User: A tyrosine sits where one of the target's strands begins, close to a helix, and that is the site in question. The target is a halobacterial output domain-containing protein from Halostagnicola, possibly a single domain of it, and the binder is a 63-residue minibinder.

The target sequence is: MVSPDDSAGSPSSHVVTVDGRQPSEAIISAIATLSGTDAASLPPLYDVIDPEALDSLYEHVRERNGGDSSAYQIVFPYEGYEVCVEFDGRIRLETS

The starting binder is: PPRIRIIREVDFAGTARELRRFIDREVEEVGADEPEIVLRAVKDEAGRPVFEIEEYRLIVPAN

A model of the two together, with the target as the first chain:
């Protein structure tokens, strides 16, 4: 036992995987889960980013690079998070 | 051979289609060692969704 009984600090960063979904779907699902709300209660993603454009660019880069590409990231704010879509299949969410 | 990362300023803003064309040209010009690109999704003055290049890093051979 080396950890003191400190208050549970909320992590400021969360990572989820796209897992064969479109990134727009993964973003909505992750934030709904983190916020404890239904996805239908979130503001539309297209208020901050064109989800078709995001998904299309993600697919394009992955197709040309054989699946995973850590050379590309898209960042934007949504629902109090700084959303970072990493083209290796991860989505990073940091509270802002 | 050792490689170094160089950060360059690139003044680009465009739609997803324009960005894909830009990326394709960059990959052809710099070869298989493509640049590292951080994009930011924003809206232009007409409210249309566009992407800006926030960071553009080249990986080049050291001298």
């Amino acid at each position: 036992m080396v950890s003191p009984d400190d208050s549970a600090g909320s992590p400021s960063s969360h990572v989820v995987t796209v897992d064969g979904r479109q990134p727009s779907e993964a973003i909505i699902s992750a934030i709904a889960t983190l916020s404890g709300t239904d996805a239908a209660s979130l503001p539309p993603l297209y208020d901050v980013i064109d989800p078709e454009a995001l998904d299309s660019l993600y697919e394009h880069v992955r197709e040309r690079n054989g699946g995973d590409s850590s050379a590309y990231q898209i960042v934007f704010p949504y629902e109090g998070y700084e959303v970072c879509v990493e083209f290796d299949g991860r989505i990073r969410l940091e509270t802002s | 051979p050792p490689r170094i990362r160089i950060i360059r300023e690139v003044d680009f803003a465009g739609t997803a289609r324009e960005l894909r064309r830009f990326i394709d040209r960059e990959v052809e010009e710099v070869g298989a060692d493509e640049p590292e690109i951080v994009l930011r999704a924003v809206k232009d003055e007409a409210g249309r969704p566009v992407f800006e290049i926030e960071e553009y890093r080249l990986i080049v051979p050291a001298n």

How do they fit together?

Reply: Every structure and binding outcome here is an in silico prediction, not a measurement. The binder's second strand pairs with the target's backbone at A71, Q73 and V75, with the binder's I37 against that tyrosine, Y72. The binder's first helix lies along the target's A53, L57, H60 and R64.

User: What is the impact of the binder substitution I to Y at position 37?

Reply: Predicted binding strength falls sharply. I37, in the pairing strand, makes backbone hydrogen bonds to the target's A71 and Q73 and rests against Y72. With tyrosine, no reliable bound structure emerges. The ring may be too bulky for this spot.

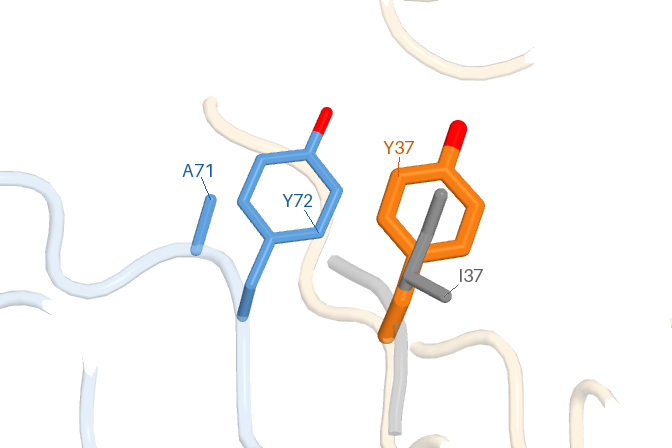
I to Y at position 37 beside A71 and Y72, with the old side chain gray, the new one orange and target residues blue. Here and below, any dashes link polar atoms that lie close in one sampled model; the description keeps to bonds found in a majority of the models.

User: Does L to R at position 39 help or hurt?

Reply: It hurts badly in the prediction. L39, on the same strand, bonds through its backbone to the target's Q73 and V75 and sets its side chain against I74. Arginine leaves the docking uncertain, probably because it brings a long, charged group into hydrophobic surroundings.

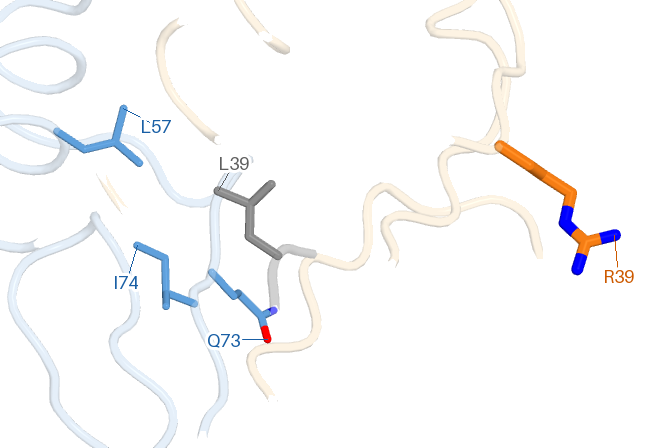
L to R at position 39, overlaid on the earlier pose, with the target's L57, Q73 and I74.

User: Is I to V at position 23 an upgrade?

Reply: Yes, a predicted upgrade, and this candidate becomes the incumbent. I23, in the first helix, presses against the target's Y72. Valine, one carbon smaller, only grazes it, while the binder's E34 gains contact with the ring. The trim may let that loop residue settle against the tyrosine.

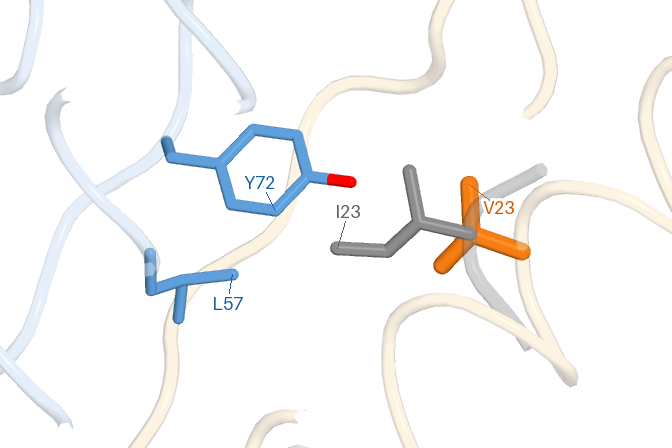
I to V at position 23, with the target's L57 and Y72.

User: With V23 carried forward, is A to Y at position 41 a stronger binder than the incumbent?

Reply: No, it is predicted to be much weaker. A41, in the pairing strand, nestles against the target's I49 and F76 and makes a backbone hydrogen bond to V75. Tyrosine touches I49 and D50 but loses F76 and that bond.

The binder's A16 and F51 gain contact with the target's L57, but its R40, K43 and P49 lose their contacts with V75, D47 and D50, respectively. The ring seems to pry this end of the strand away.

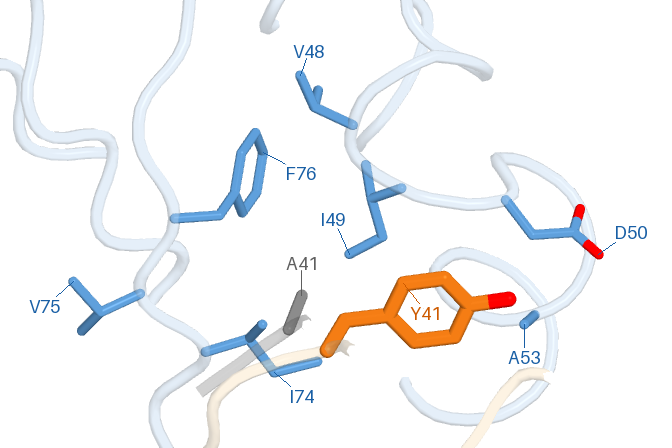
A to Y at position 41, with target residues including I49, D50, V75 and F76.

User: Would you keep or drop E to S at position 34?

Reply: Drop it; predicted binding suffers. From its loop, E34 lies against the target's N65 and Y72 and hydrogen-bonds to Y72. Serine merely brushes N65, apparently too short to reach the tyrosine.

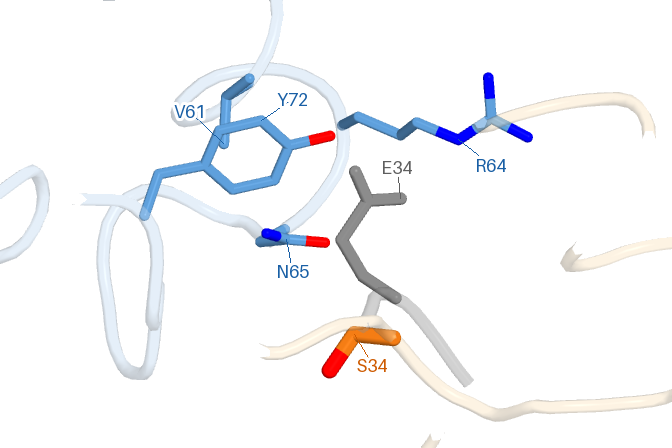
E to S at position 34, with the target's V61, R64, N65 and Y72.

User: Is binding diminished with E to P at position 34?

Reply: Yes, modelled binding is diminished. Proline also gives up both interactions with the target's Y72 and hardly meets N65. The binder's helix gains contacts, V23 with Y72, D24 with H60 and V27 with R64, but they evidently do not compensate.

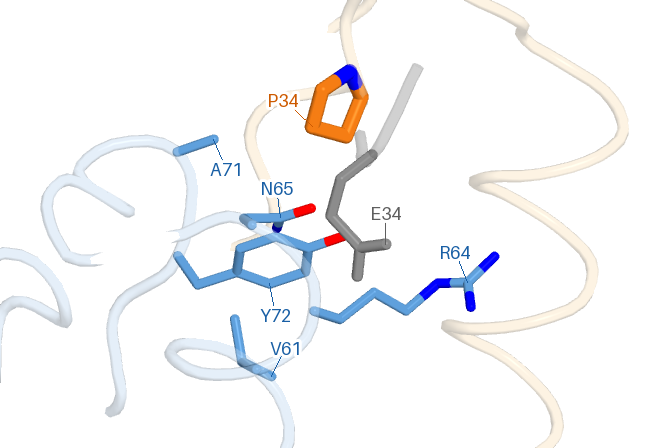
E to P at position 34, with target residues including R64, N65 and Y72.

User: What is the impact of E to F at position 34?

Reply: Predicted binding strength is about the same, so the incumbent stays. Phenylalanine trades the target's N65 and Y72 for D68 and A71. The binder's P35 takes up contact with Y72, and its P49 and F51 gain the target's Y46 and I49. A large side chain that finds other partners may offset the loss of glutamate's contacts.

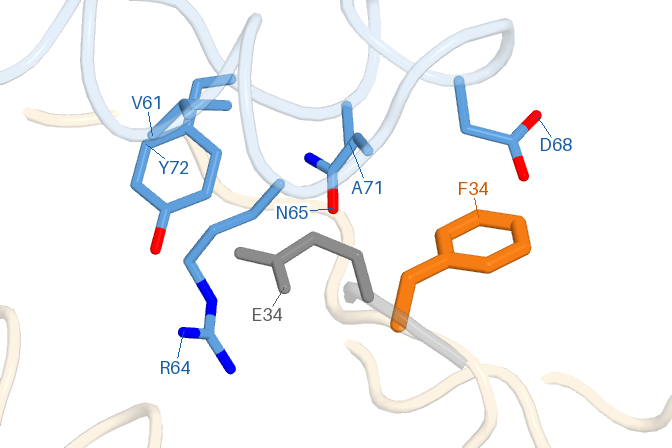
E to F at position 34, with target residues including N65, D68, A71 and Y72.

User: Does R to Q at position 40 help or hurt?

Reply: It is predicted to hurt a great deal. R40, in the pairing strand, lies across the target's V75 and forms a salt bridge with E82. With glutamine, the binder has no dependable placement. A shorter, neutral side chain cannot make that salt bridge, which suggests the charge pair matters.

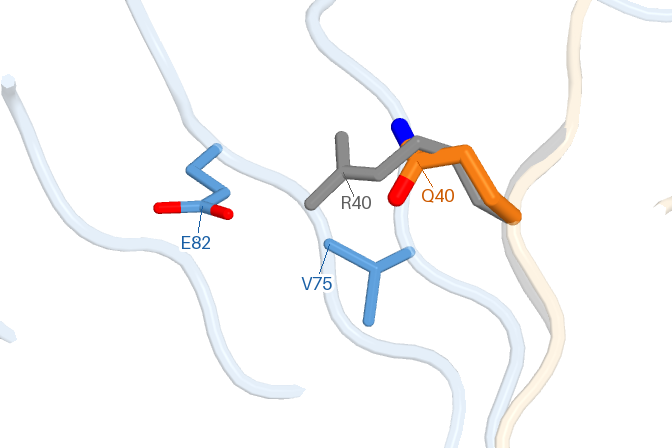
R to Q at position 40, with the target's V75 and E82.

User: Is A to F at position 16 an upgrade?

Reply: No, a predicted downgrade. A16, in the first helix, only skims the target's A53, whereas phenylalanine leans on S56 and L57. The added contact does not explain the decline, though a large side chain may crowd the two helices.

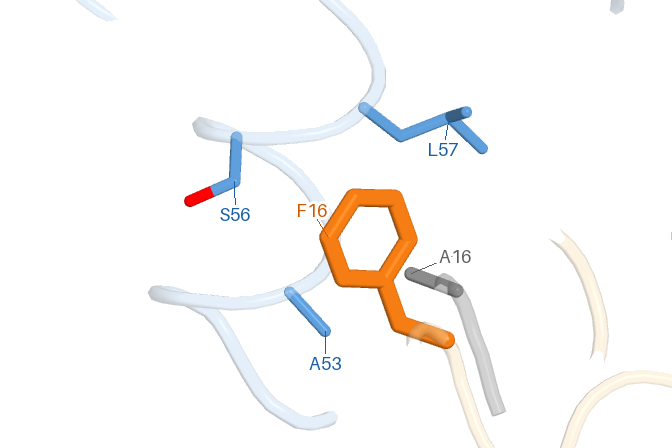
A to F at position 16, with the target's A53, S56 and L57.

User: Is L to K at position 39 stronger than the incumbent?

Reply: No, far weaker by prediction. Leucine's fit against the target's I74 gives way to a complex too uncertain to interpret. Lysine is slimmer than arginine, but presumably poses the same problem of burying a charge.

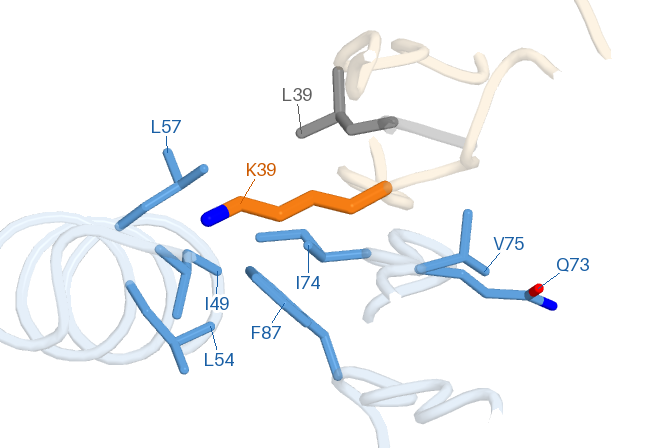
L to K at position 39, overlaid on the earlier pose, with target residues including L54, L57 and I74.

User: Would you keep or drop L to D at position 39?

Reply: Drop it; expected binding suffers heavily. Neither the strand pairing nor the contact with the target's I74 can be placed with confidence. Since a negative charge fares as poorly as a positive one, the position probably needs a nonpolar side chain.

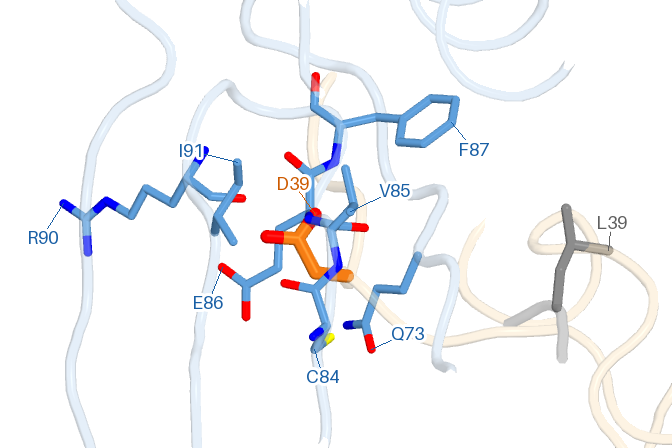
L to D at position 39, overlaid on the earlier pose, with target residues including Q73, V85 and F87.

User: Is binding diminished with R to E at position 40?

Reply: Yes, greatly diminished in the prediction. In place of arginine's salt bridge, glutamate would bring a like charge toward the target's E82, and no trustworthy complex results. Neutral glutamine also fares badly, so losing arginine may be enough even without repulsion.

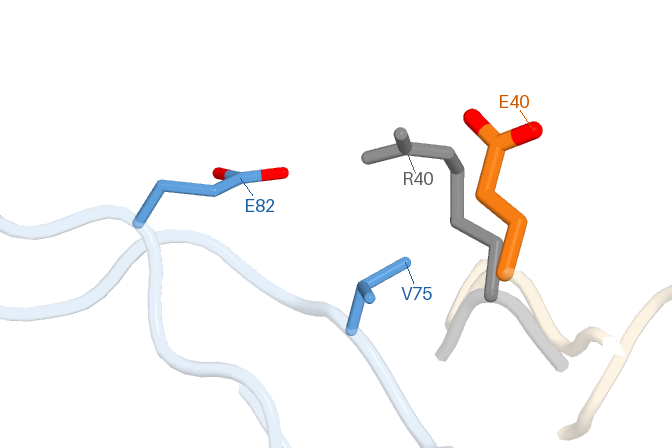
R to E at position 40, overlaid on the earlier pose, with the target's V75 and E82.

User: What is the impact of L to Y at position 39?

Reply: Computed binding strength drops steeply. Tyrosine is uncharged, yet it too leaves the binding mode unresolved. The space leucine fills beside the target's I74 seems to be selective for shape as well, and a broad ring with a hydroxyl may not fit.

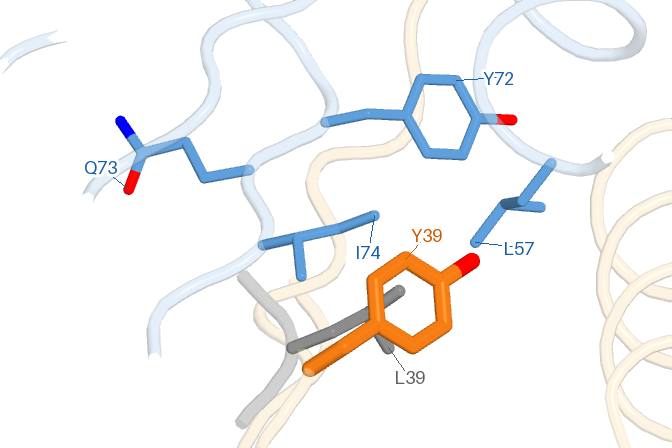
L to Y at position 39, with the target's L57, Y72, Q73 and I74.

User: Does E to V at position 36 help or hurt?

Reply: It hurts predicted binding severely. E36, near the start of the pairing strand, rests on the target's A71, and the valine candidate has no reliable docked structure. Valine normally suits strands, and that modest contact does not account for so large an effect.

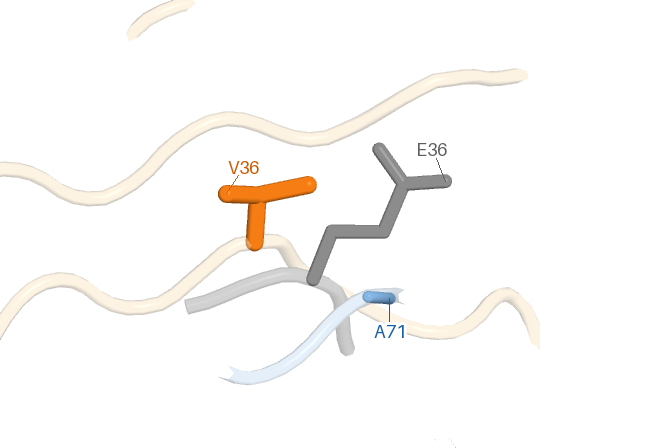
E to V at position 36, with the target's A71.

User: Is A to K at position 16 an upgrade?

Reply: No, a large predicted downgrade. Alanine's light touch on the target's A53 is replaced by an uncertain complex. Together with phenylalanine, this suggests there is little room between the helices, and a charge near the target's nonpolar A53 and L57 may add to the cost.

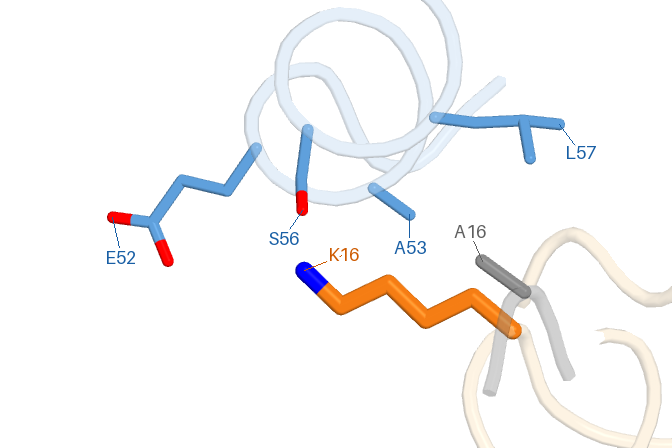
A to K at position 16, overlaid on the earlier pose, with the target's E52, A53, S56 and L57.

User: Is L to A at position 39 stronger than the incumbent?

Reply: No, it is modelled as much weaker. The backbone hydrogen bonds to the target's Q73 and V75 survive, but the contact with I74 disappears. The binder's E34 also loses its packing and hydrogen bond with Y72, while V23 gains contact there. Strand pairing alone appears insufficient without leucine filling the space beside it.

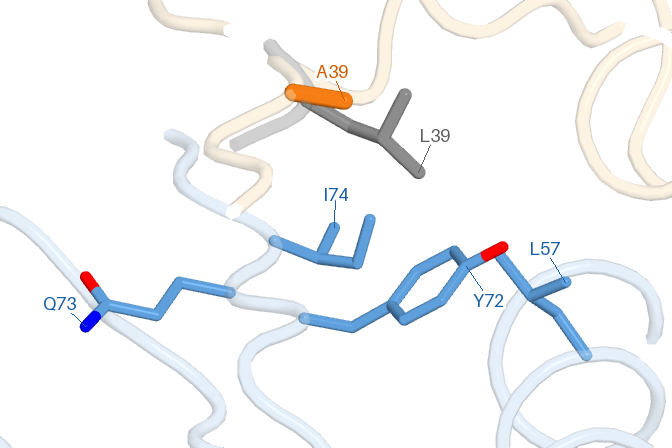
L to A at position 39, with the target's L57, Y72, Q73 and I74.

User: Would you keep or drop A to V at position 13?

Reply: Keep it; predicted binding improves, making this the new incumbent. Neither alanine nor valine at this loop position holds a lasting contact with the target. In the binder's third strand, however, P49 gains the target's Y46 and F51 gains I49. The effect looks indirect, and those contacts do not fully explain it, since they also appear with F34, which brings no gain.

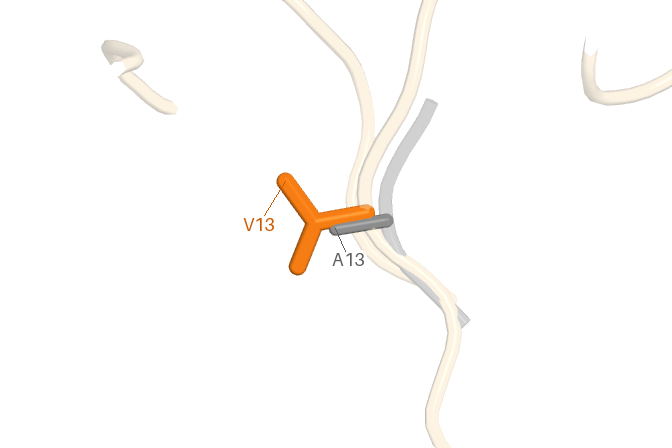
A to V at position 13, with no target residue near enough to be drawn.

User: With V13 and V23 both in place, is binding diminished by E to P at position 34?

Reply: Yes, predicted binding is diminished again. Proline keeps contact with the target's N65 but loses both interactions with Y72. The binder's R20 loses its own hydrogen bond to Y72, and E36 leaves A71. Although the binder's L39 now touches Y72, and R20 no longer sits near the like charge of the target's R64, these seem too little to make up for it.

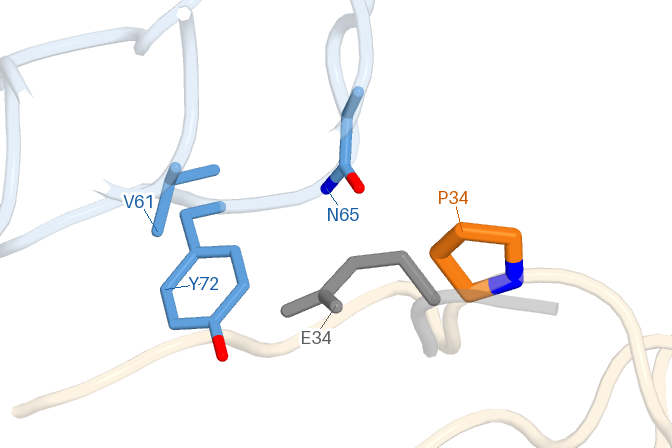
E to P at position 34, with the target's V61, N65 and Y72.

User: Which design comes out best overall?

Reply: The one with I to V at position 23 and A to V at position 13. It is predicted to bind far better than the starting design, and its interface is modelled with confidence.

Its sequence is: PPRIRIIREVDFVGTARELRRFVDREVEEVGADEPEIVLRAVKDEAGRPVFEIEEYRLIVPAN

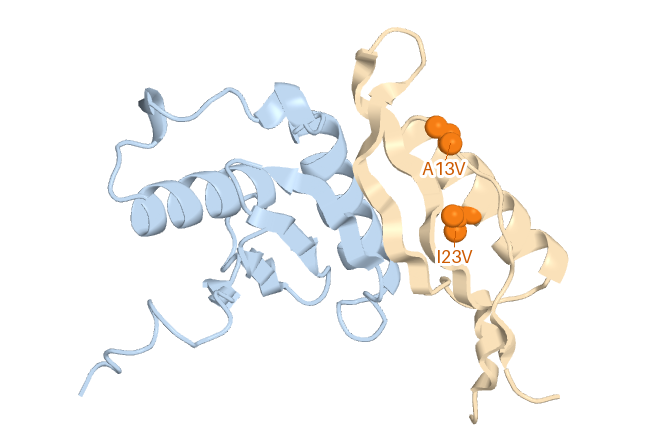
The final complex, with the target pale blue, the binder pale orange and the side chains that differ from the start as orange spheres.

User: What does this target want from a binder?

Reply: The predictions favor a strand paired with the target's A71, Q73 and V75, carrying closely fitted side chains: isoleucine at binder position 37 against Y72, leucine at 39 against I74, and a small alanine at 41 against I49 and F76. They also favor arginine at 40 to bridge to the target's E82 and, for less clear reasons, glutamate at 36.

Around the target's Y72, they favor valine at binder position 23 and a far-reaching side chain at 34, where glutamate supplies a hydrogen bond and phenylalanine does about as well. A small residue at 16 and valine at 13 are preferred too. The binder's L19, R20 and D24 meet the target's helix, and its K43, P49 and F51 cover the patch around the target's D47 and I49, though no substitution tests these.

The predictions argue against tyrosine at 37, 39 or 41, a charge or an alanine at 39, losing the arginine at 40, valine at 36, serine or proline at 34, and large side chains at 16.